# Shaping a minibinder against a HIT family hydrolase

The target, a HIT family hydrolase from Pseudomonadota: MSDCIFCKIAAGDIPANKVYEDDDVVAFHDIKPAGDVHFLLVPKRHVESLAHCSADDAAMLAKLMLLVPKLAAEQGLAGGFKTAINTGRGGGQEVFHLHVHVYGNK

The starting minibinder, 72 residues long: NPFPGALEIRRFEYKGYDVELALYEDSMGSKSVIVQFVRDGKPEYFIGLYRDKSRAESLADARENAKAQLNR

Predicted structure:
């Protein structure tokens, strides 16, 4: 928890240019190019991965997914974007705090 | 130290921009680098995720990723 980079960003302990923030979710830019725009959408509550979610996480997951098209449009991706949740080491997950990749070309 | 909790901070100049890299590592061994520079008078922050890389490799990759962002 205290050593998780996404928890630190969510708590405001590390500076970030937030694409979006509310009480439950934070979004910020990834440095690796995957398109003209690439941001991460992250729940503030620490859940390790999508595979660790349960029915109790349904509202959180719904909020994440519904925010994707809104934030993508605000970032210039209204014409189309990709949404990916990398799950586990075999799925390419790099930080073990659930996050949604949103990326595309303007 | 402007990046609380960072294990290492590197700075370099590229195309007239001063770039800061702050390395973090969690208990699972995942490495992250916060990349910061000022462009058009506005601070920009990015995160790079570098699992299965050494601390040095993560910083080297973040340096190149920062250059790629500034080349855009």
């Amino acid at each position: 928890m205290s050593d998780c980079i996404f928890c630190k960003i969510a708590a405001g302990d590390i500076p970030a240019n937030k694409v979006y923030e509310d009480d439950d979710v934070v979004a910020f830019h990834d440095i690796k190019p995957a398109g003209d725009v690439h941001f991460l959408l992250v729940p503030k509550r620490h859940v390790e991965s999508l595979a660790h979610c349960s029915a109790d996480d349904a509202a959180m997951l719904a909020k994440l997914m519904l925010l994707v098209p809104k934030l993508a449009a605000e970032q210039g991706l209204a014409g189309g974007f990709k949404t990916a949740i990398n799950t586990g080491r075999g799925g390419g997950q790099e930080v073990f705090h659930l996050h949604v990749h949103v990326y595309g070309n303007k | 130290n402007p990046f609380p909790g960072a294990l290492e901070i590197r700075r370099f100049e590229y195309k007239g921009y001063d770039v800061e890299l702050a390395l973090y590592e969690d208990s699972m061994g995942s490495k992250s680098v916060i990349v910061q520079f000022v462009r058009d008078g506005k601070p920009e922050y990015f995160i790079g995720l570098y699992r299965d890389k050494s601390r040095a490799e993560s910083l080297a990759d973040a340096r190149e990723n920062a250059k790629a962002q500034l080349n855009r």

The site centred on target H29 and I31, whose backbone paired with the binder's fourth strand. Beside them lay a hydrophobic patch of target I5, F6, I9, I14 and F28. The target's P15–N17 loop, D3, D36 and a group comprising R89, E94 and F96 offered further contacts.

All structures and binding effects described here were inferred by computation, not observed. Each candidate was made from the current lead and compared with it.

## 1. M28V and R51H

Binder loop residues M28 and R51 both touched target F96; R51 also met target R89 and E94 and hydrogen-bonded to the Q93 backbone. The candidate underperformed in silico and was dropped. V28 only grazed F96, H51 kept just E94, and binder D52 lost its salt bridge to R89. Either replacement could have been responsible.

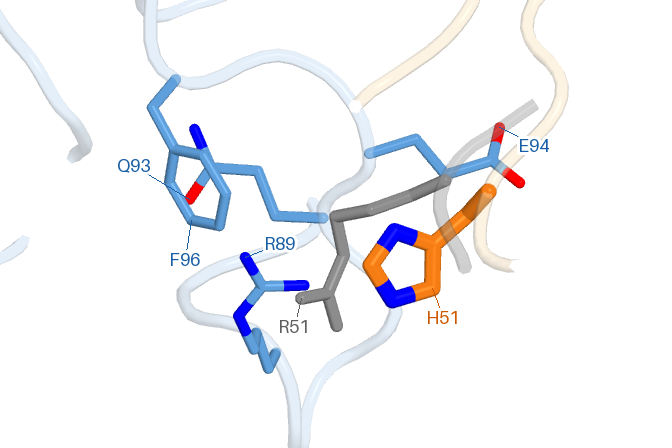
R51H near target R89, Q93, E94 and F96, with the old side chain gray, the new one orange and target residues blue. In every panel, a dashed line is a polar contact in that particular model; only those that persist from model to model count as bonds in the text.

## 2. R51I

Binder R51, lying against target E94 and F96 and close to the likewise positive R89, was replaced alone. Isoleucine was predicted to boost binding, and this candidate became the current lead. I51 rested against E94. Relief of charge repulsion may have outweighed the lost contacts in this background.

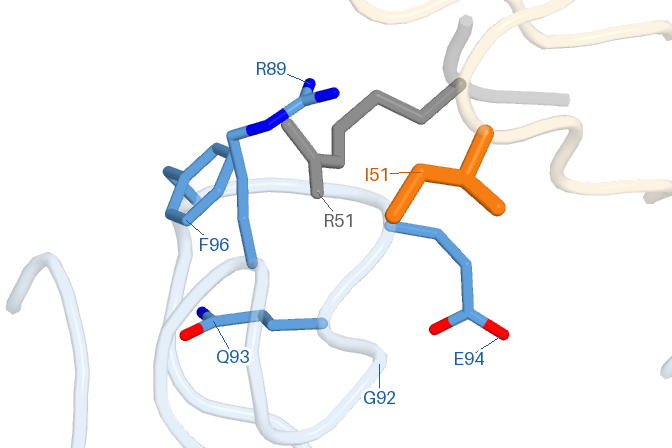
R51I beside target R89, Q93, E94 and F96.

## 3. M28E

The binder's M28 lay against target F96. With glutamate there, the design underperformed in silico and was set aside. E28 still reached F96, but binder S30 lost contact with target V95. A carboxylate was probably a poorer neighbour than methionine for an aromatic ring.

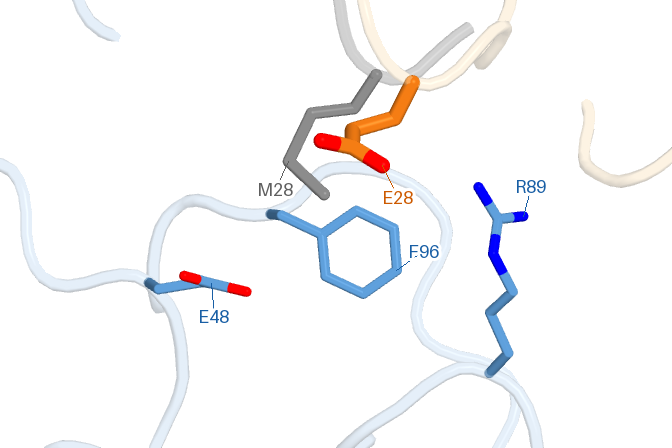
M28E with target E48, R89 and F96.

## 4. S27A and M28E

In the same binder loop, S27 hydrogen-bonded to target D3, while M28 touched target F96. Replacing both was predicted to diminish binding sharply, so the current lead stood. E28 retained F96, but A27 only brushed D3, and binder D26 and S30 lost target D3 and V95, respectively. A looser hold on D3 may have added to the cost of M28E.

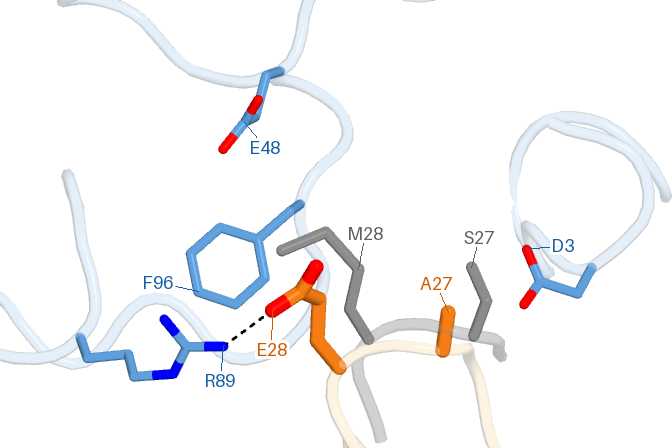
S27A and M28E with target D3, E48, R89 and F96.

## 5. M28E and Y45L

Binder M28 contacted target F96, and Y45, in another binder loop, lay along target P15, A16 and N17. This candidate outperformed the current lead in silico, and both replacements were carried forward. E28 had no stable contact, whereas L45 nestled among target I9, I14, A16 and F28 and paired its backbone with target N17 and H29. Since M28E alone had been unfavourable, the gain pointed to Y45L. Leucine probably fitted the hydrophobic patch in a way that extended the backbone pairing.

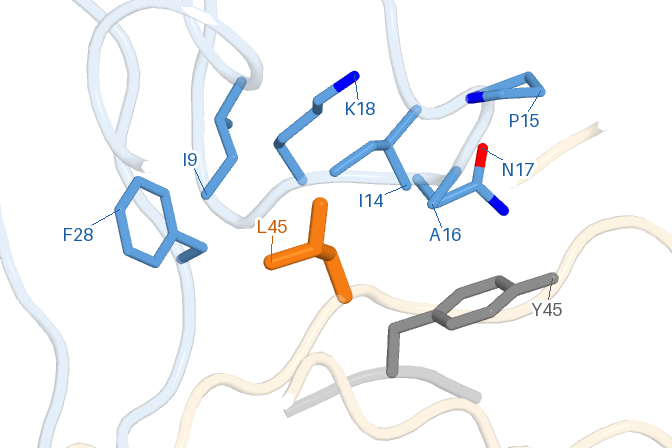
Y45L among target I9, I14, P15, A16, N17 and F28.

## 6. I47K and N65L

I47, on the binder's fourth strand, touched target I5, F6 and F28; N65, on its helix, touched target I31 and K32. The pair underperformed severely in silico and was discarded. The binder could not be placed reliably. Burying lysine's charge in the hydrophobic patch was a plausible cause, although N65L may have contributed.

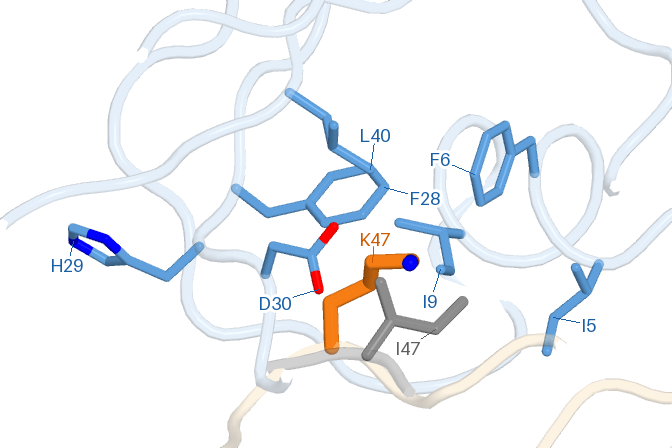
I47K amid target I5, F6, I9, F28 and L40.

## 7. L45K and I47V

Binder L45 and I47 together covered the hydrophobic patch, both touching target F28. Their replacement was predicted to diminish binding greatly and was not kept. The binder shifted, and K45 touched only target A16 and N17, losing its backbone pairing. V47 stayed paired and met target I9 and F28, but no longer I5 or F6. Both the added charge and the shorter side chain could have mattered.

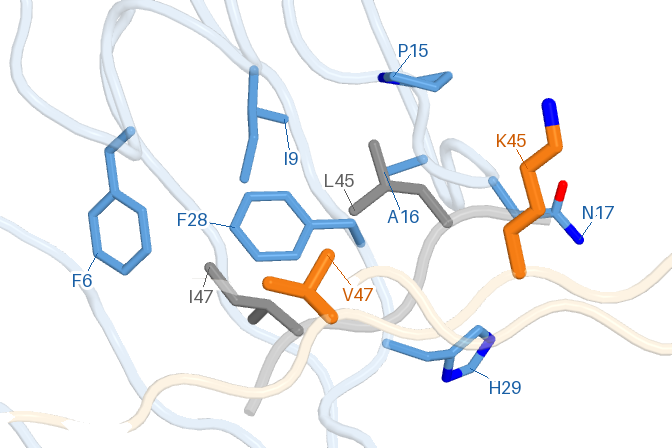
L45K and I47V with target F6, I9, A16, N17 and F28.

## 8. S27A

Binder S27 hydrogen-bonded to target D3 through both side chain and backbone. Alanine left predicted binding essentially unchanged, and serine stayed. The backbone bond survived, suggesting that the hydroxyl was dispensable here, in contrast to candidate 4, where both bonds had gone.

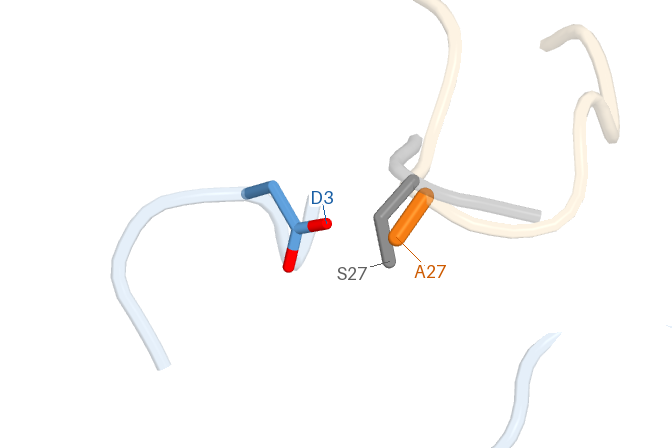
S27A beside target D3.

## 9. S54T

S54 sat in a binder loop with no lasting target contact. Threonine performed comparably in silico and was not adopted. It too made no steady contact, so its extra methyl group presumably had nothing to engage.

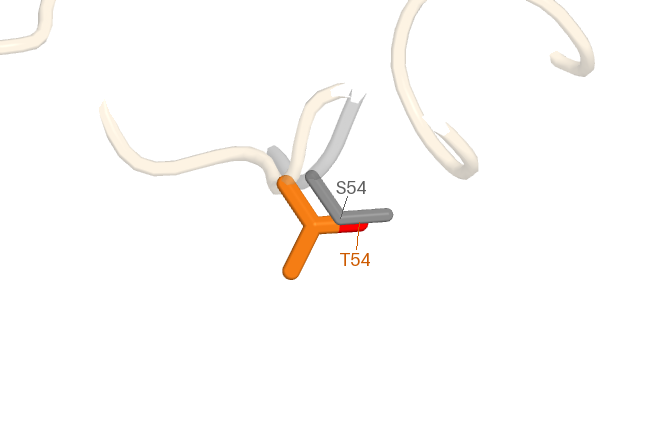
S54T, with no target residue near enough to draw.

## 10. F46I

F46, on the binder's fourth strand, leaned against target H29 and I31. Predicted binding hardly moved, and the current lead was retained. I46 kept both contacts, although binder E44 lost target H29 and binder I34 lost target I9. An aromatic ring appeared unnecessary here.

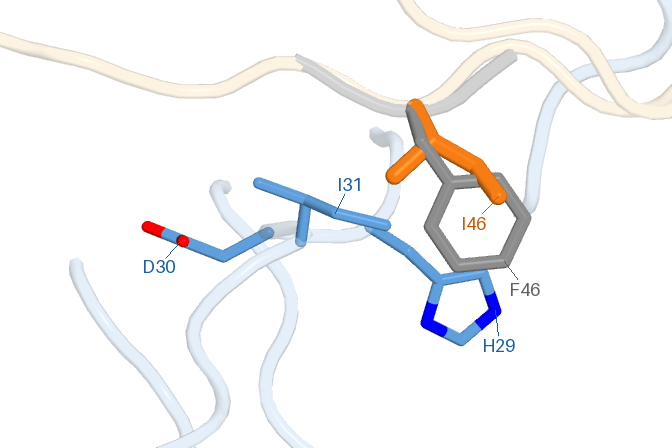
F46I alongside target H29, D30 and I31.

## 11. S32I

S32, on the binder's third strand, just grazed target I5. Isoleucine was predicted to diminish binding steeply and was rejected. No dependable model of the complex emerged. There may have been too little room for a bulky, branched side chain, even beside a hydrophobic surface.

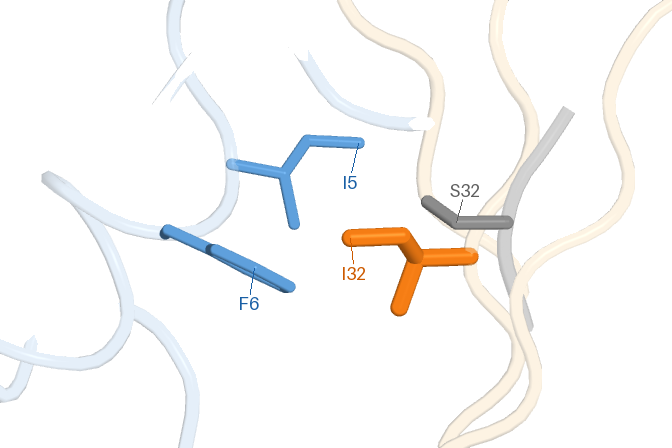
S32I next to target I5 and F6.

## 12. P4R

P4, in the binder's N-terminal loop, touched target D13. The candidate roughly matched the current lead in silico and did not replace it. R4 formed no persistent contact, so a nearby opposite charge was not enough to produce a salt bridge.

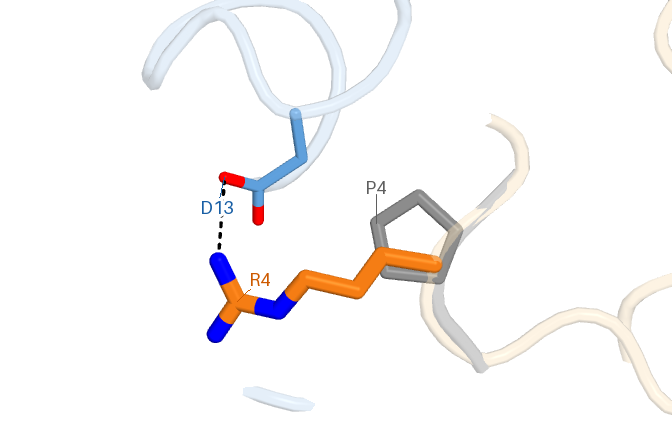
P4R near target D13.

## 13. D26H and F46T

Binder D26, on the second strand, lightly touched target D3, while binder F46 covered target H29 and I31. In silico, the candidate underperformed by a wide margin and was abandoned. Its placement was too uncertain to assign contacts. Threonine may have offered too little nonpolar surface, but its effect could not be separated from that of D26H.

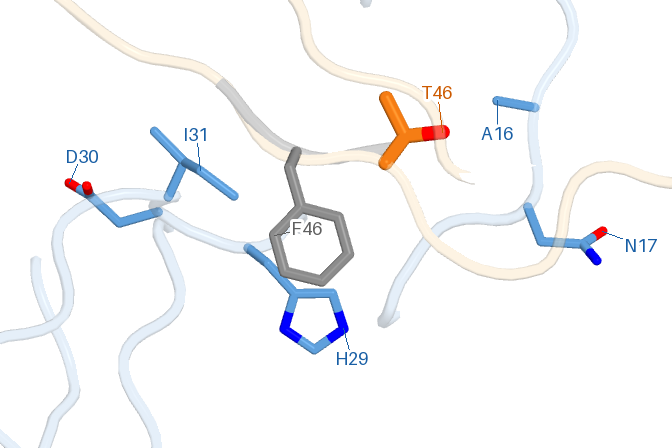
F46T laid onto the earlier design's pose, with target N17, H29, D30 and I31.

## 14. E44Q and N65Q

Binder loop residue E44 hydrogen-bonded to target H29, and binder N65 met target I31 and K32. Together the replacements were predicted to diminish binding heavily, and neither was kept. No trustworthy arrangement was found, so contacts could not explain why such conservative changes cost so much.

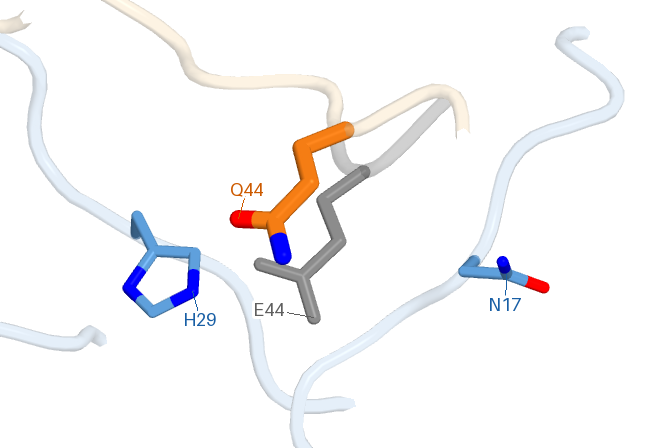
E44Q superimposed on the earlier design's pose, with target N17 and H29.

## 15. R10E

R10, on the binder's first strand, had no stable contact with the target. Reversing its charge was predicted to boost binding, giving a new current lead. E10 had no stable contact either, but binder E28 regained target F96 and binder S30 regained target E94 and V95, while binder L45 lost target I14. The effect was presumably indirect, perhaps through overall charge or a small adjustment of the sheet.

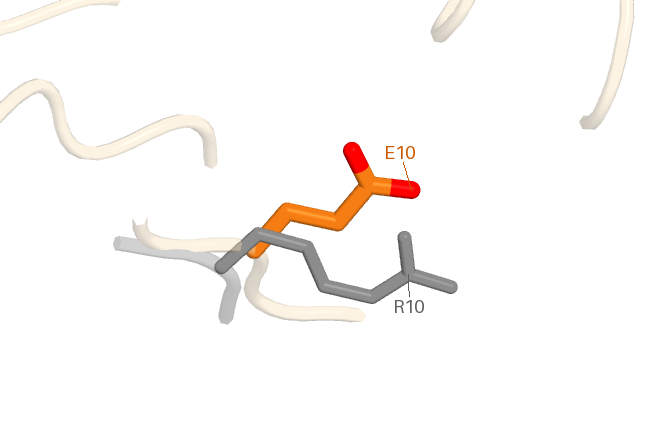
R10E, with no target residue within drawing distance.

## 16. I51R

Binder I51 now touched target R89, E94 and F96. Restoring arginine made little difference in silico, and isoleucine remained. R51 hydrogen-bonded to the backbones of target R89 and Q93, possibly offsetting its repulsion from R89. The advantage of isoleucine in candidate 2 therefore seemed to depend on the surrounding sequence.

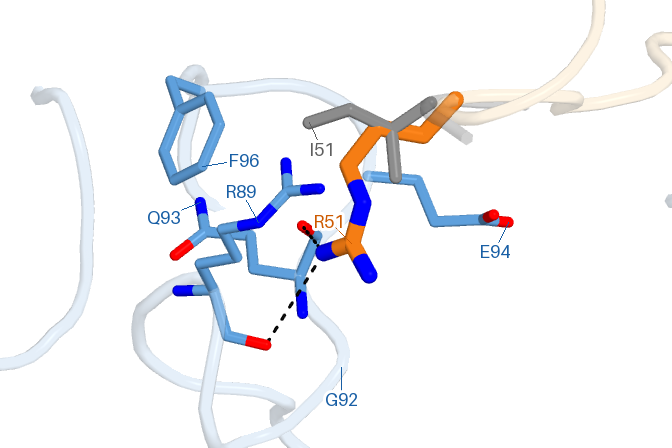
I51R with target R89, Q93, E94 and F96.

## 17. R72Y

The binder's C-terminal R72 lay against target D36 and hydrogen-bonded to its backbone. Tyrosine underperformed in silico, so arginine was kept. Y72 found no lasting partner. A long, positive side chain probably suited this acidic edge better than an aromatic one.

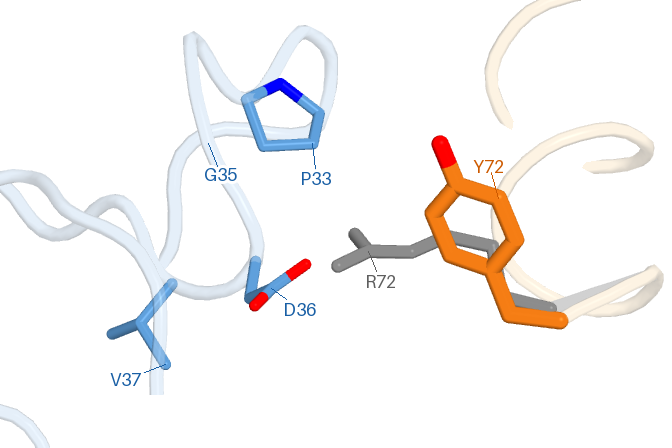
R72Y near target P33, G35, D36 and V37.

## 18. I47N

Binder I47 contacted target I5, F6 and F28 while its backbone paired with target H29 and I31. Asparagine was predicted to diminish binding drastically and was not adopted. The pairing and the F28 contact persisted, but I5 and F6 were lost, and a new salt bridge from binder E28 to target R89 did not compensate. This single replacement suggested that position 47 needed hydrophobic bulk as well as backbone hydrogen bonds.

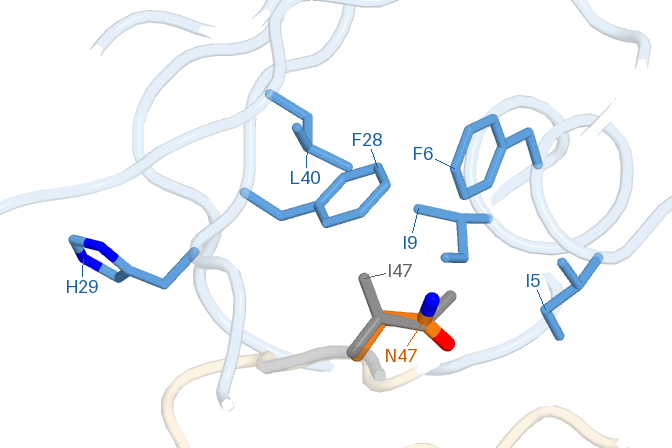
I47N among target I5, F6, I9, F28, H29 and L40.

## The resulting design and what the target favoured

The best design was candidate 15, carrying R10E, M28E, Y45L and R51I. It far outperformed the starting design in silico, and its interface was predicted with confidence.

Its sequence: NPFPGALEIERFEYKGYDVELALYEDSEGSKSVIVQFVRDGKPELFIGLYIDKSRAESLADARENAKAQLNR

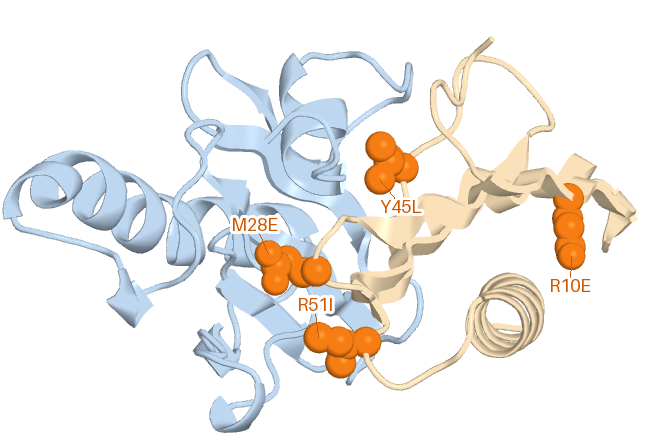
The whole final complex, with the target pale blue, the binder pale orange and side chains that differ from the start as orange spheres.

The predictions favoured a binder whose residues 45 and 47 paired their backbones with target N17, H29 and I31 while placing aliphatic side chains in the hydrophobic patch. Leucine suited position 45 and isoleucine position 47; every candidate that introduced lysine or asparagine at these positions fared far worse. Between them, position 46 accepted phenylalanine or isoleucine.

Around this core, the predictions favoured a small serine over isoleucine at binder position 32, arginine at 72 beside target D36, and glutamate at 10, away from the interface. Isoleucine at 51 matched or bettered arginine near target R89. E28 was carried along with L45 and showed no benefit of its own, while binder positions 4, 27 and 54 tolerated the single replacements tried. Changes to binder D26, E44 and N65 warranted caution, although they were tested only in pairs and their individual costs remained unresolved.